Shaping an antibody against a Sphingomonas PqqD family protein

The surface covered by this antibody Fv, on a PqqD family protein from Sphingomonas, consists of several strands, the loops beside them and the end of a helix. The heavy chain lies mainly along the strands, while the light chain reaches a loop and the helix end.

Target sequence: MEHVEASKLMVRRGAGLIEAEVDGEMVGLHIQNGTCYSFNSTAAAIWKLVEDEKTLAEICAVLSDDFEIEADECEADVRVLLDDLASDGLVVLSAA

Starting binder: VH: EVQLLESGPELVRLGASVKVSCKASGYTDTSFLLYWVKQSHGKSLEWIGYIFDAFRYTSYNQKFKGKATLTVDKSSSTAFMHLNSLTSEDSAVYYCARQYASFGGRAKVYYWGQGTSVTVSS VL: DIVMTQAAPSVPVTPGESVSISCRSSKSVLNENGNSVLYWFLQRPGQSPQLLIYRLSNRASGVPDRFSGSGSGTAFTLRISKVEAEDVGVYYCMQQLEVPLTFGGGTKLDVK

Backbone model:
Amino acid sequence: MEHVEASKLMVRRGAGLIEAEVDGEMVGLHIQNGTCYSFNSTAAAIWKLVEDEKTLAEICAVLSDDFEIEADECEADVRVLLDDLASDGLVVLSAA
Amino acid sequence: EVQLLESGPELVRLGASVKVSCKASGYTDTSFLLYWVKQSHGKSLEWIGYIFDAFRYTSYNQKFKGKATLTVDKSSSTAFMHLNSLTSEDSAVYYCARQYASFGGRAKVYYWGQGTSVTVSS
Amino acid sequence: DIVMTQAAPSVPVTPGESVSISCRSSKSVLNENGNSVLYWFLQRPGQSPQLLIYRLSNRASGVPDRFSGSGSGTAFTLRISKVEAEDVGVYYCMQQLEVPLTFGGGTKLDVK
């Protein structure tokens, strides 16, 4: 996945995570593995964006605009975050 | 720093019930998820279940359904495990434990209580 | 349920030597992205368990680099290089792919 172009890297939610806002922060429970997660603002924004499957390019286009981040820095940061989420099974990464 | 303090040792009669507590400190109660684990003397660890207060959600190992009931008192940041109809097979040390994880590559941490010894006497 | 098996109930070791502790699962503990959701804990005498390794090979905070985890599919190894006297205790593997979370039977490290 690390060499897949942003326009071809598909991101979808993994099954089993339920989320809520608690005291102004987004938290999640992964029902199948019994793990609690806290989301920073960037992770929460990504999670909301991938309610439907998106490409990395689509995610970065929204985030770079919303957070006033340069496009190439945004892509690098989002890739690191997506790999972290995927390691725990919260998202599933695939090549188109 | 999260600390989990469990209630003290219990000596209980066959057929009775017991309630073990696990008080959490050093964190916000907004992400209060606790596991309960049984360790019989000289034996391995058995996962009993978890309770997640934010969603009022519980999940039980099938082996412990009907034996254990998990609850949380949010105002005191205390979780409870109630064991009913005690037999000698229920004599064990019971741990509460909590996993903490956040996004961004932070380390995963597991916190464990000190354990509560439950001894069932005939 | 996923059954976790540690075939060796104890392993003797001399301080300064290396040791490996094995664990097997009854089915794959890989998530959809191919990551093993396999944990290792140490329970020192008279103490609660403590996390050593999460998701196969990641050391928990404060765990020395002489501890390493590896494996694939359904077979897992915890390696301890240059064993120290403080490494005495029982080592448990655990899967956290799906509830119920399940532990291996434990392997006691007999130092000396």
């Amino acid at each position: 996945m690390e060499h897949v172009e942003a326009s071809k890297l598909m991101v979808r939610r993994g099954a089993g995570l339920i989320e809520a806002e608690v005291d102004g922060e987004m938290v999640g429970l992964h029902i199948q593995n019994g793990t609690c997660y806290s989301f920073n603002s960037t992770a929460a924004a990504i999670w909301k964006l991938v309610e439907d499957e998106k490409t990395l390019a689509e995610i970065c286009a929204v985030l770079s605009d919303d957070f006033e981040i340069e496009a190439d820095e945004c892509e690098a940061d989002v890739r690191v975050l997506l790999d972290d989420l995927a390691s725990d099974g919260l998202v599933v990464l695939s090549a188109a | 720093e999260v600390q989990l303090l469990e209630s003290g040792p219990e000596l209980v009669r066959l057929g009775a019930s017991v309630k073990v507590s696990c008080k959490a400190s050093g964190y916000t109660d907004t992400s209060f998820l606790l596991y309960w684990v049984k360790q019989s003397h000289g034996k391995s660890l058995e996962w009993i279940g978890y309770i997640f207060d934010a969603f009022r959600y519980t999940s039980y190992n099938q082996k412990f359904k009907g034996k254990a009931t998990l609850t949380v008192d949010k105002s005191s940041s205390t979780a409870f495990m109630h064991l009913n109809s005690l037999t000698s097979e229920d004599s064990a040390v019971y741990y509460c434990a909590r996993q903490y994880a956040s996004f961004g590559g932070r380390a995963k941490v597991y916190y464990w209580g000190q354990g509560t010894s439950v001894t069932v006497s005939s | 349920d996923i059954v976790m098996t540690q075939a060796a109930p104890s392993v003797p070791v001399t301080p300064g030597e290396s040791v490996s502790i094995s664990c097997r699962s009854s089915k794959s503990v890989l998530n959809e992205n191919g990551n093993s959701v396999l944990y290792w804990f140490l329970q020192r005498p008279g103490q609660s368990p403590q996390l050593l390794i999460y998701r196969l090979s990641n050391r928990a905070s404060g765990v020395p680099d002489r501890f390493s985890g590896s494996g694939s599919g359904t077979a897992f190894t915890l390696r301890i290089s240059k064993v120290e006297a403080e490494d005495v205790g029982v080592y448990y593997c655990m899967q956290q792919l799906e509830v119920p979370l399940t532990f291996g039977g434990g392997t006691k490290l007999d130092v000396k």

All structures and binding effects described here are computed predictions, not measurements. Binder residues carry H: or L: for the heavy or light chain, target residues have no prefix, and numbering is sequential along each chain. Each mutant is compared with the baseline, the best design so far.

Problem: What does L:N33->F do in CDR-L1?

Solution: The edit is computed to be unfavorable. Asparagine hydrogen-bonds to the backbone of A86, V91 and L93, whereas phenylalanine only rests against G89 and V92. The neighboring L:E32 also loses its salt bridge with R12. Exposed backbone seems to want a polar partner here, and the baseline stays.

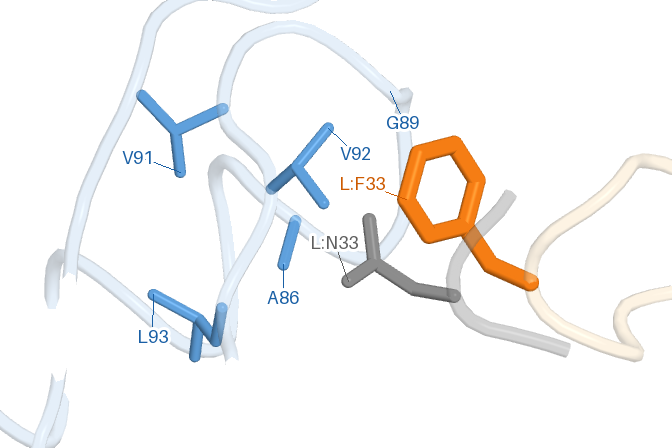
L:N33->F near A86, G89, V91, V92 and L93, with the old side chain gray, the new one orange and target residues blue. Only one of the repeated predictions is pictured each time, with dashes for its possible hydrogen bonds; the discussion ignores those that don't recur across predictions.

Problem: How does H:F103->E fare in CDR-H3?

Solution: It is computed to be favorable and enters the baseline. Phenylalanine lies against Y37, F39, L85 and L90 and shares a backbone hydrogen bond with S38. Glutamate gives these up and touches N40. The contacts do not explain the gain, though the ring may hold the loop in an awkward position.

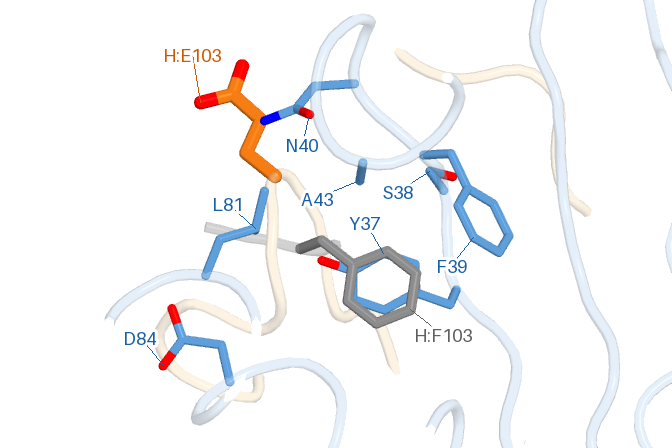
H:F103->E with Y37, S38, F39 and N40.

Problem: What follows from L:Q96->T in CDR-L3?

Solution: This mutant is computed to be unfavorable and is dropped. Glutamine hydrogen-bonds to the backbone of N33 and G34 and touches T35. Threonine merely grazes Q32, probably because it is too short to reach the same partners.

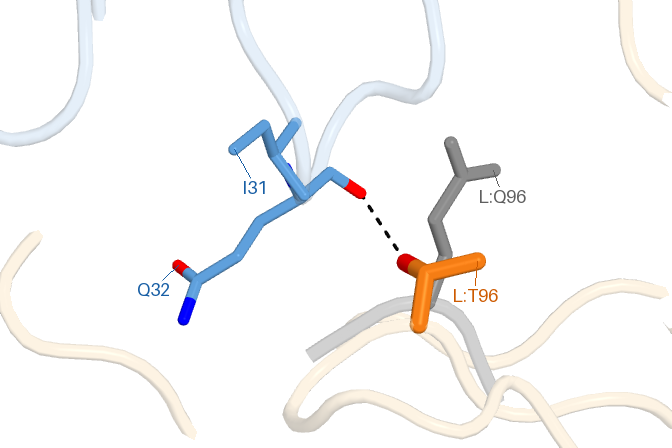
L:Q96->T near I31 and Q32, with the old binder overlaid on the new pose.

Problem: What is the effect of L:R55->H in CDR-L2?

Solution: The computed effect is neutral, so arginine stays. Its salt bridge with D88 gives way to histidine hydrogen bonds with S87 and D88, and contact with S87 persists. One polar arrangement apparently substitutes for another.

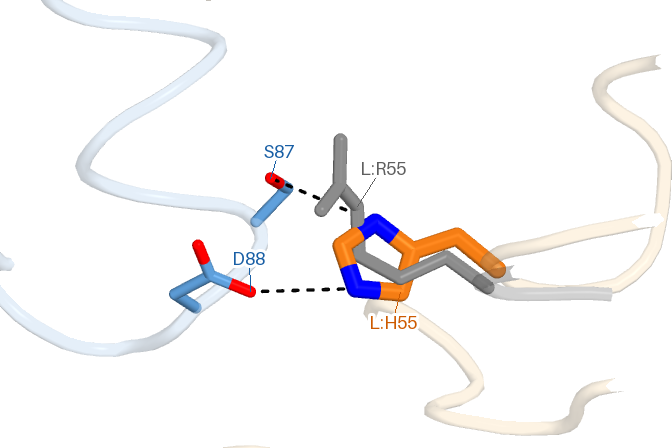
L:R55->H beside S87 and D88.

Problem: How does CDR-H3 respond to H:K108->A?

Solution: Predicted binding is about the same, and the baseline keeps lysine. Alanine loses the salt bridge with D88 and makes no lasting contact. L:R55 also pairs with D88, which may make this bridge dispensable.

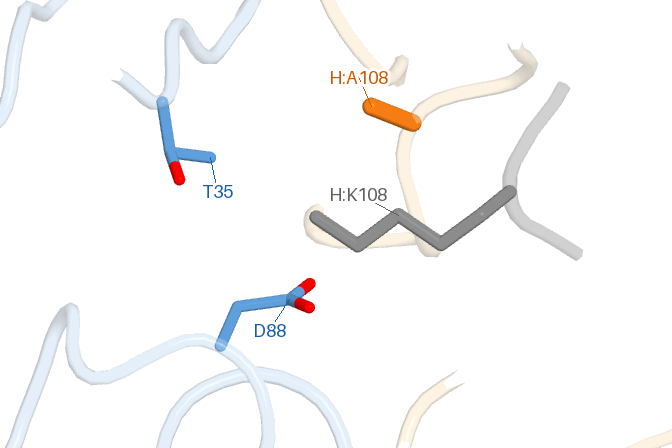
H:K108->A with T35 and D88.

Problem: What comes of L:N35->Y in CDR-L1?

Solution: The change is computed to be favorable and is carried forward. Asparagine touches S87, while tyrosine covers both A86 and S87. L:N31 also gains a hydrogen bond to the A86 backbone. The broad ring plausibly seats this loop better on the helix end.

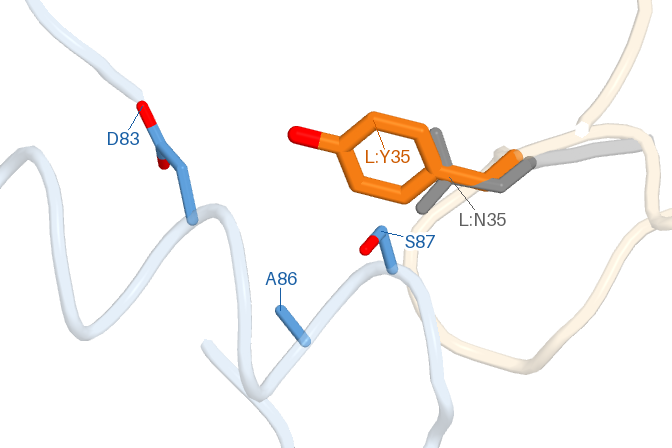
L:N35->Y near D83, A86 and S87.

Problem: What happens with H:G104->P in CDR-H3?

Solution: Proline is computed to be favorable and joins the baseline. Glycine offers a backbone hydrogen bond to Y37. Proline instead nestles against Y37, F39, L85 and L90, the hydrophobic patch that H:F103 once covered. The backbone of H:G105 now bonds to D88, and H:Q99 bonds to the C36 backbone. A compact ring probably fills the patch while steadying the loop.

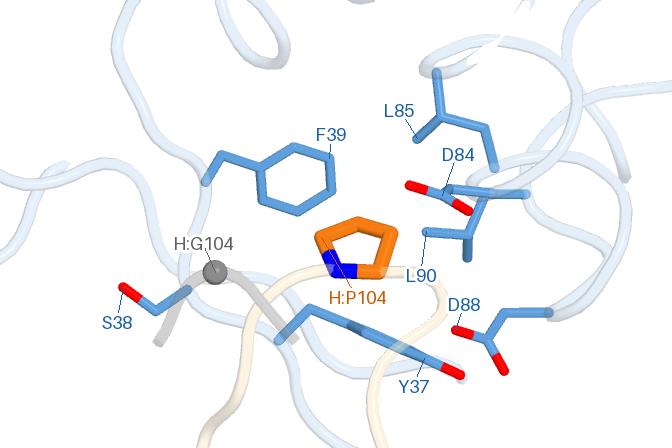
H:G104->P among Y37, F39, L85, D88 and L90, with the old binder overlaid on the new pose.

Problem: Where does H:S31->V in CDR-H1 lead?

Solution: It is computed to be neutral and is not kept. Serine brushes V27, whereas valine contacts V22, and H:F55 loses touch with G28. A little more hydrophobic surface here brings no evident benefit.

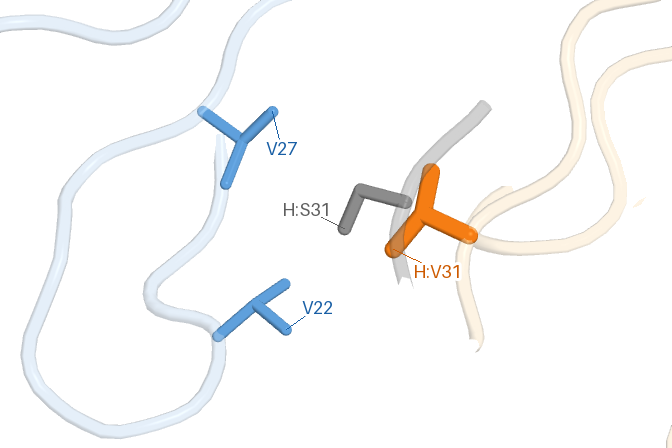
H:S31->V near V22 and V27.

Problem: What does H:S102->I do in CDR-H3?

Solution: The prediction hardly moves, and serine stays. Both residues make a backbone-to-backbone hydrogen bond with S38, an interaction that does not need the serine hydroxyl.

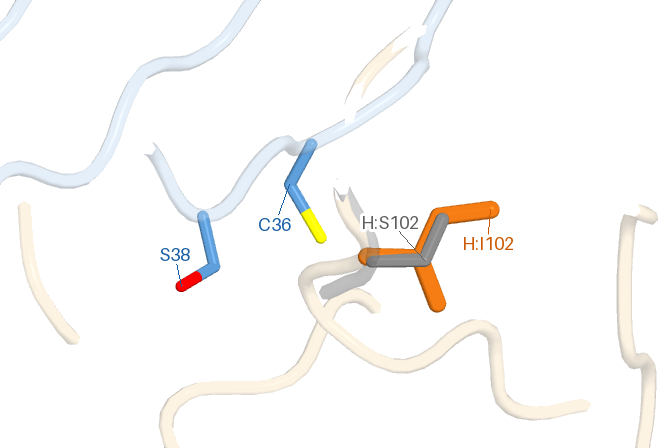
H:S102->I beside C36 and S38.

Problem: How does L:V99->N play out in CDR-L3?

Solution: This edit is computed to be neutral, leaving the baseline as it is. Asparagine keeps the backbone hydrogen bond with Q32 but loses valine's close fit against Q32 and N33. L:L101 picks up contact with N33, perhaps compensating.

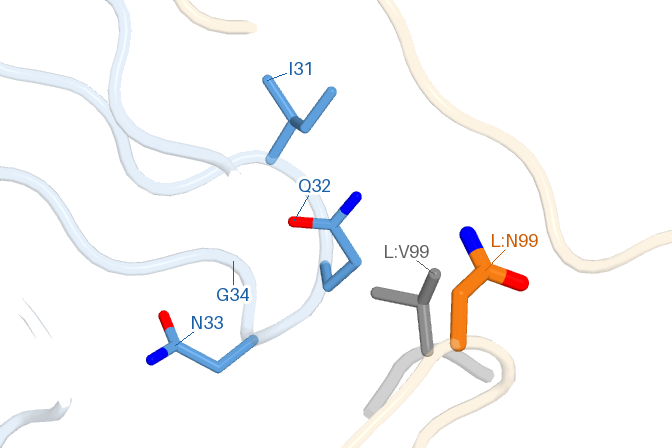
L:V99->N alongside I31, Q32, N33 and G34.

Problem: What results from L:N31->V in CDR-L1?

Solution: Valine is computed to be strongly unfavorable and is discarded. Asparagine hydrogen-bonds to the backbone of A86 and S87, while valine only skims the stretch from A86 to G89. L:E32 also loses R12 and V92, and L:N33 loses its bond to A86. The amide likely caps the helix end and positions its neighbors in the loop.

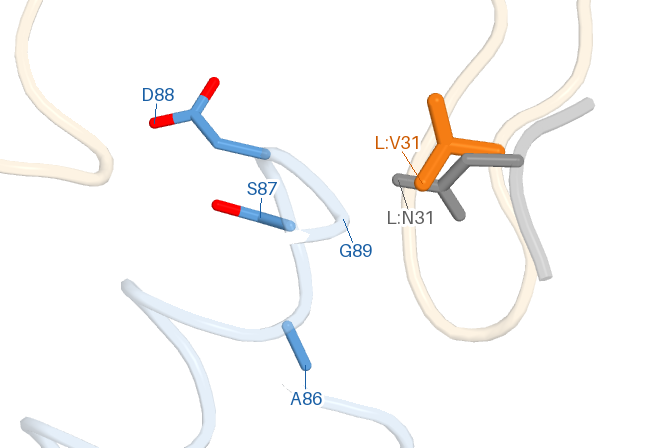
L:N31->V with A86, S87, D88 and G89.

Problem: What about L:E32->P in the same loop?

Solution: The outcome is computed to be neutral, and glutamate remains. Proline keeps contact with V92 but cannot form the salt bridge with R12. That bridge therefore seems unlikely to explain, by itself, the setbacks at L:N31 and L:N33.

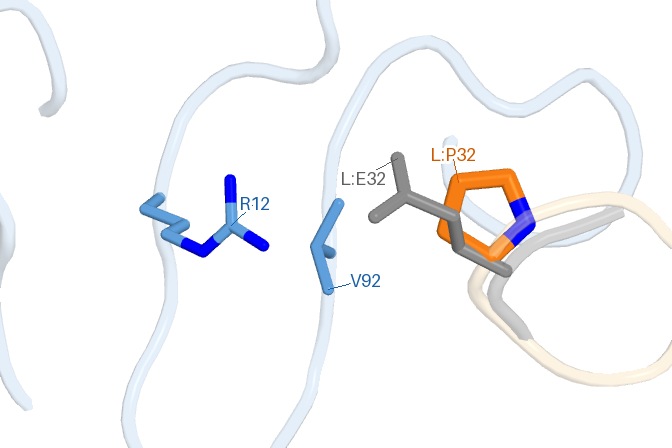
L:E32->P near R12 and V92.

Problem: How does H:E103->Y fare in CDR-H3?

Solution: The mutant is computed to be unfavorable, so glutamate stays. Glutamate lightly touches Y37, S38 and N40. Tyrosine spreads over Y37, F39, D84, L85, D88 and L90, hydrogen-bonds to D88 and pairs its backbone with S38 and N40. Elsewhere, H:F55 loses G28 and L29, H:L33 loses T35, and H:D29 comes close to the like-charged E25. As with phenylalanine, an aromatic ring here may secure local contacts at the expense of the wider fit.

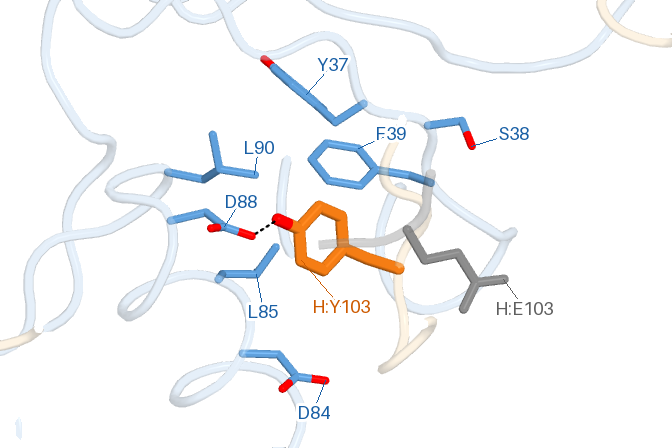
H:E103->Y among Y37, F39, D84, L85, D88 and L90.

Problem: What does the next position make of H:P104->L?

Solution: Leucine is computed to be unfavorable and is set aside. It keeps proline's contacts with Y37, F39 and L85 but misses L90, and H:Q99 lets go of T35 and C36. Since proline outperforms both glycine and leucine, its shape and backbone constraint probably matter alongside its hydrophobicity.

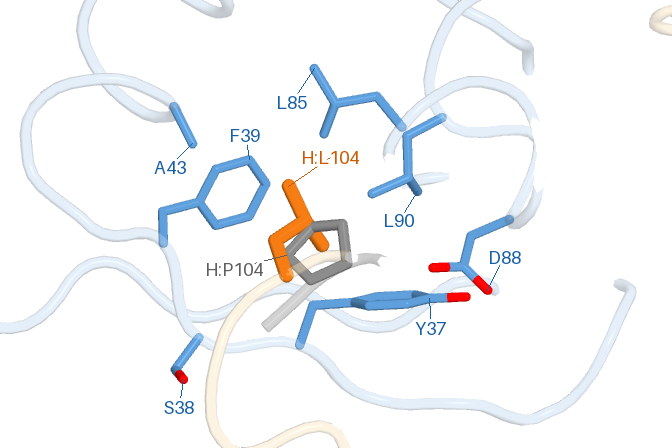
H:P104->L with Y37, F39, L85 and L90.

Problem: What is the effect of H:F52->M in CDR-H2?

Solution: Computed binding is essentially unchanged, and phenylalanine is retained. Methionine still lies against L29 and C36, although it loses V27. A flexible hydrophobic chain appears to serve about as well as the ring.

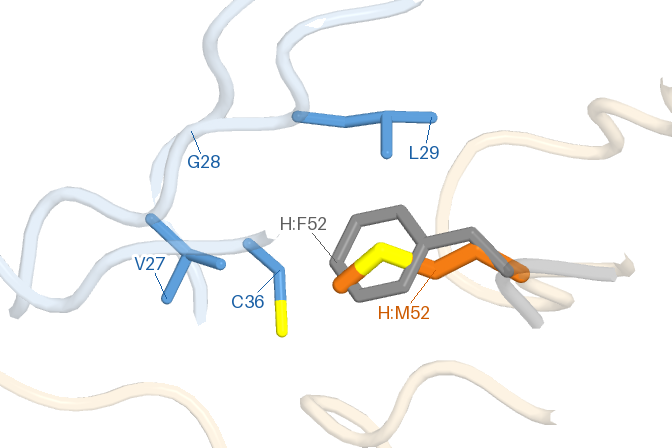
H:F52->M near V27, L29 and C36.

Problem: What follows from H:R106->P in CDR-H3?

Solution: The edit is computed to be strongly unfavorable and goes no further. Arginine has no stable contact with the target, and proline only brushes D84, S87 and D88. H:P104, however, loses Y37. These small changes do not account for so large a drop. Proline may distort the loop, or removing a positive charge near acidic residues may hurt.

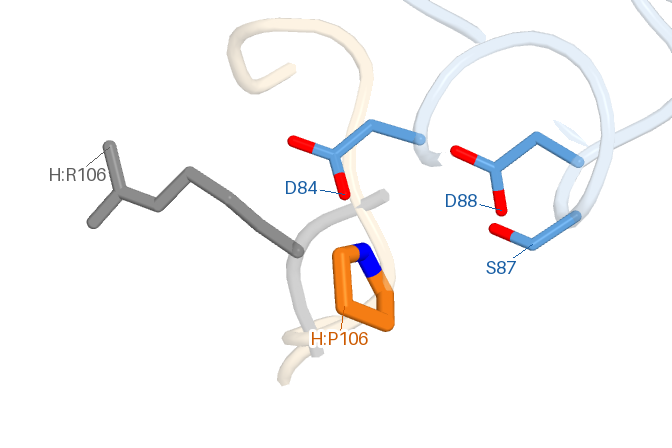
H:R106->P near D84, S87 and D88.

Problem: How does H:A101->L turn out in CDR-H3?

Solution: It is computed to be neutral, so alanine stays. Leucine keeps the contacts with C36 and Y37 and adds V27 and S38. There seems to be room for a larger side chain but little reward for it.

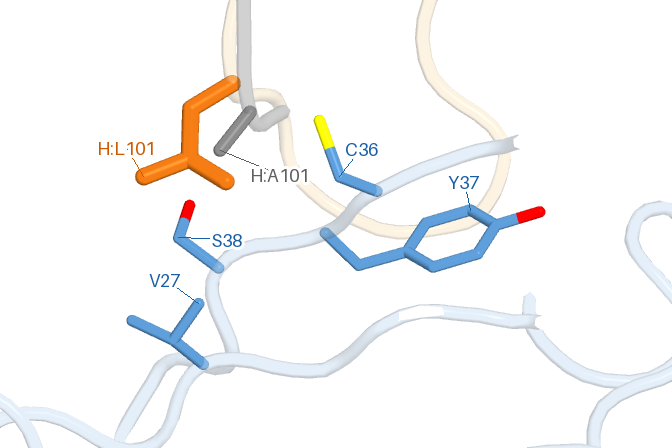
H:A101->L with V27, C36, Y37 and S38.

Problem: What happens with H:S102->T in CDR-H3?

Solution: Threonine is computed to be neutral and is not adopted. Like serine and isoleucine, it keeps the backbone hydrogen bond with S38, suggesting that the main chain does the work here.

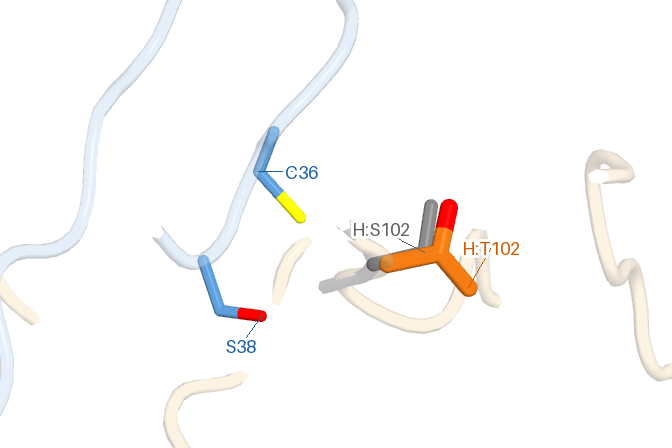
H:S102->T beside C36 and S38.

The best design overall carries H:F103->E, L:N35->Y and H:G104->P. It is predicted to be far better than the starting binder, with a confidently modelled interface in which L:Y35 also hydrogen-bonds to D83.

Final binder: VH: EVQLLESGPELVRLGASVKVSCKASGYTDTSFLLYWVKQSHGKSLEWIGYIFDAFRYTSYNQKFKGKATLTVDKSSSTAFMHLNSLTSEDSAVYYCARQYASEPGRAKVYYWGQGTSVTVSS VL: DIVMTQAAPSVPVTPGESVSISCRSSKSVLNENGYSVLYWFLQRPGQSPQLLIYRLSNRASGVPDRFSGSGSGTAFTLRISKVEAEDVGVYYCMQQLEVPLTFGGGTKLDVK

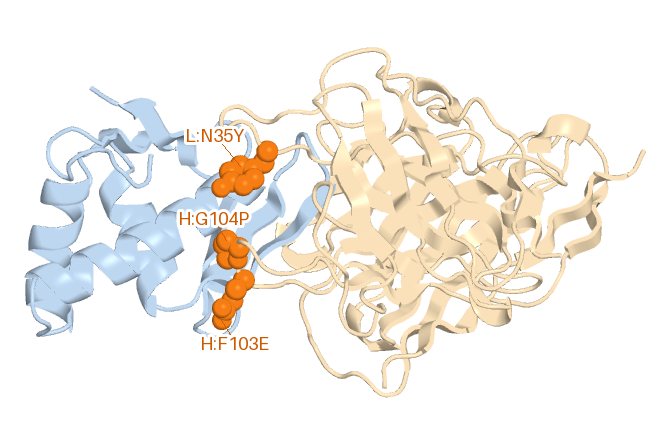
The whole final complex, with the target pale blue, the binder pale orange and side chains that differ from the start as orange spheres.

What does this target want from a binder? At the helix end and target loop, the predictions favor amides that bond to exposed backbone: L:N31 for A86 and S87, L:N33 for A86, V91 and L93, and L:Q96 for N33 and G34. They also favor a tyrosine at L:35 to cover A86 and S87.

For the patch of Y37, F39, L85 and L90, the predictions favor proline at H:104, preceded by glutamate at H:103, with the backbone of H:102 paired to S38. The strands around L29 and C36 are covered by H:L33, H:Y50, H:F52, H:F55 and H:Y57. Of these, only H:F52 is varied, and it tolerates methionine. Each salt bridge to R12 or D88 appears dispensable when removed singly.

The predictions argue against hydrophobic replacements for L:N31 and L:N33, shortening L:Q96 to threonine, an aromatic ring at H:103, leucine at H:104 and proline at H:106. On this surface they favor well-placed hydrogen bonds and loop shape over simply adding contacts.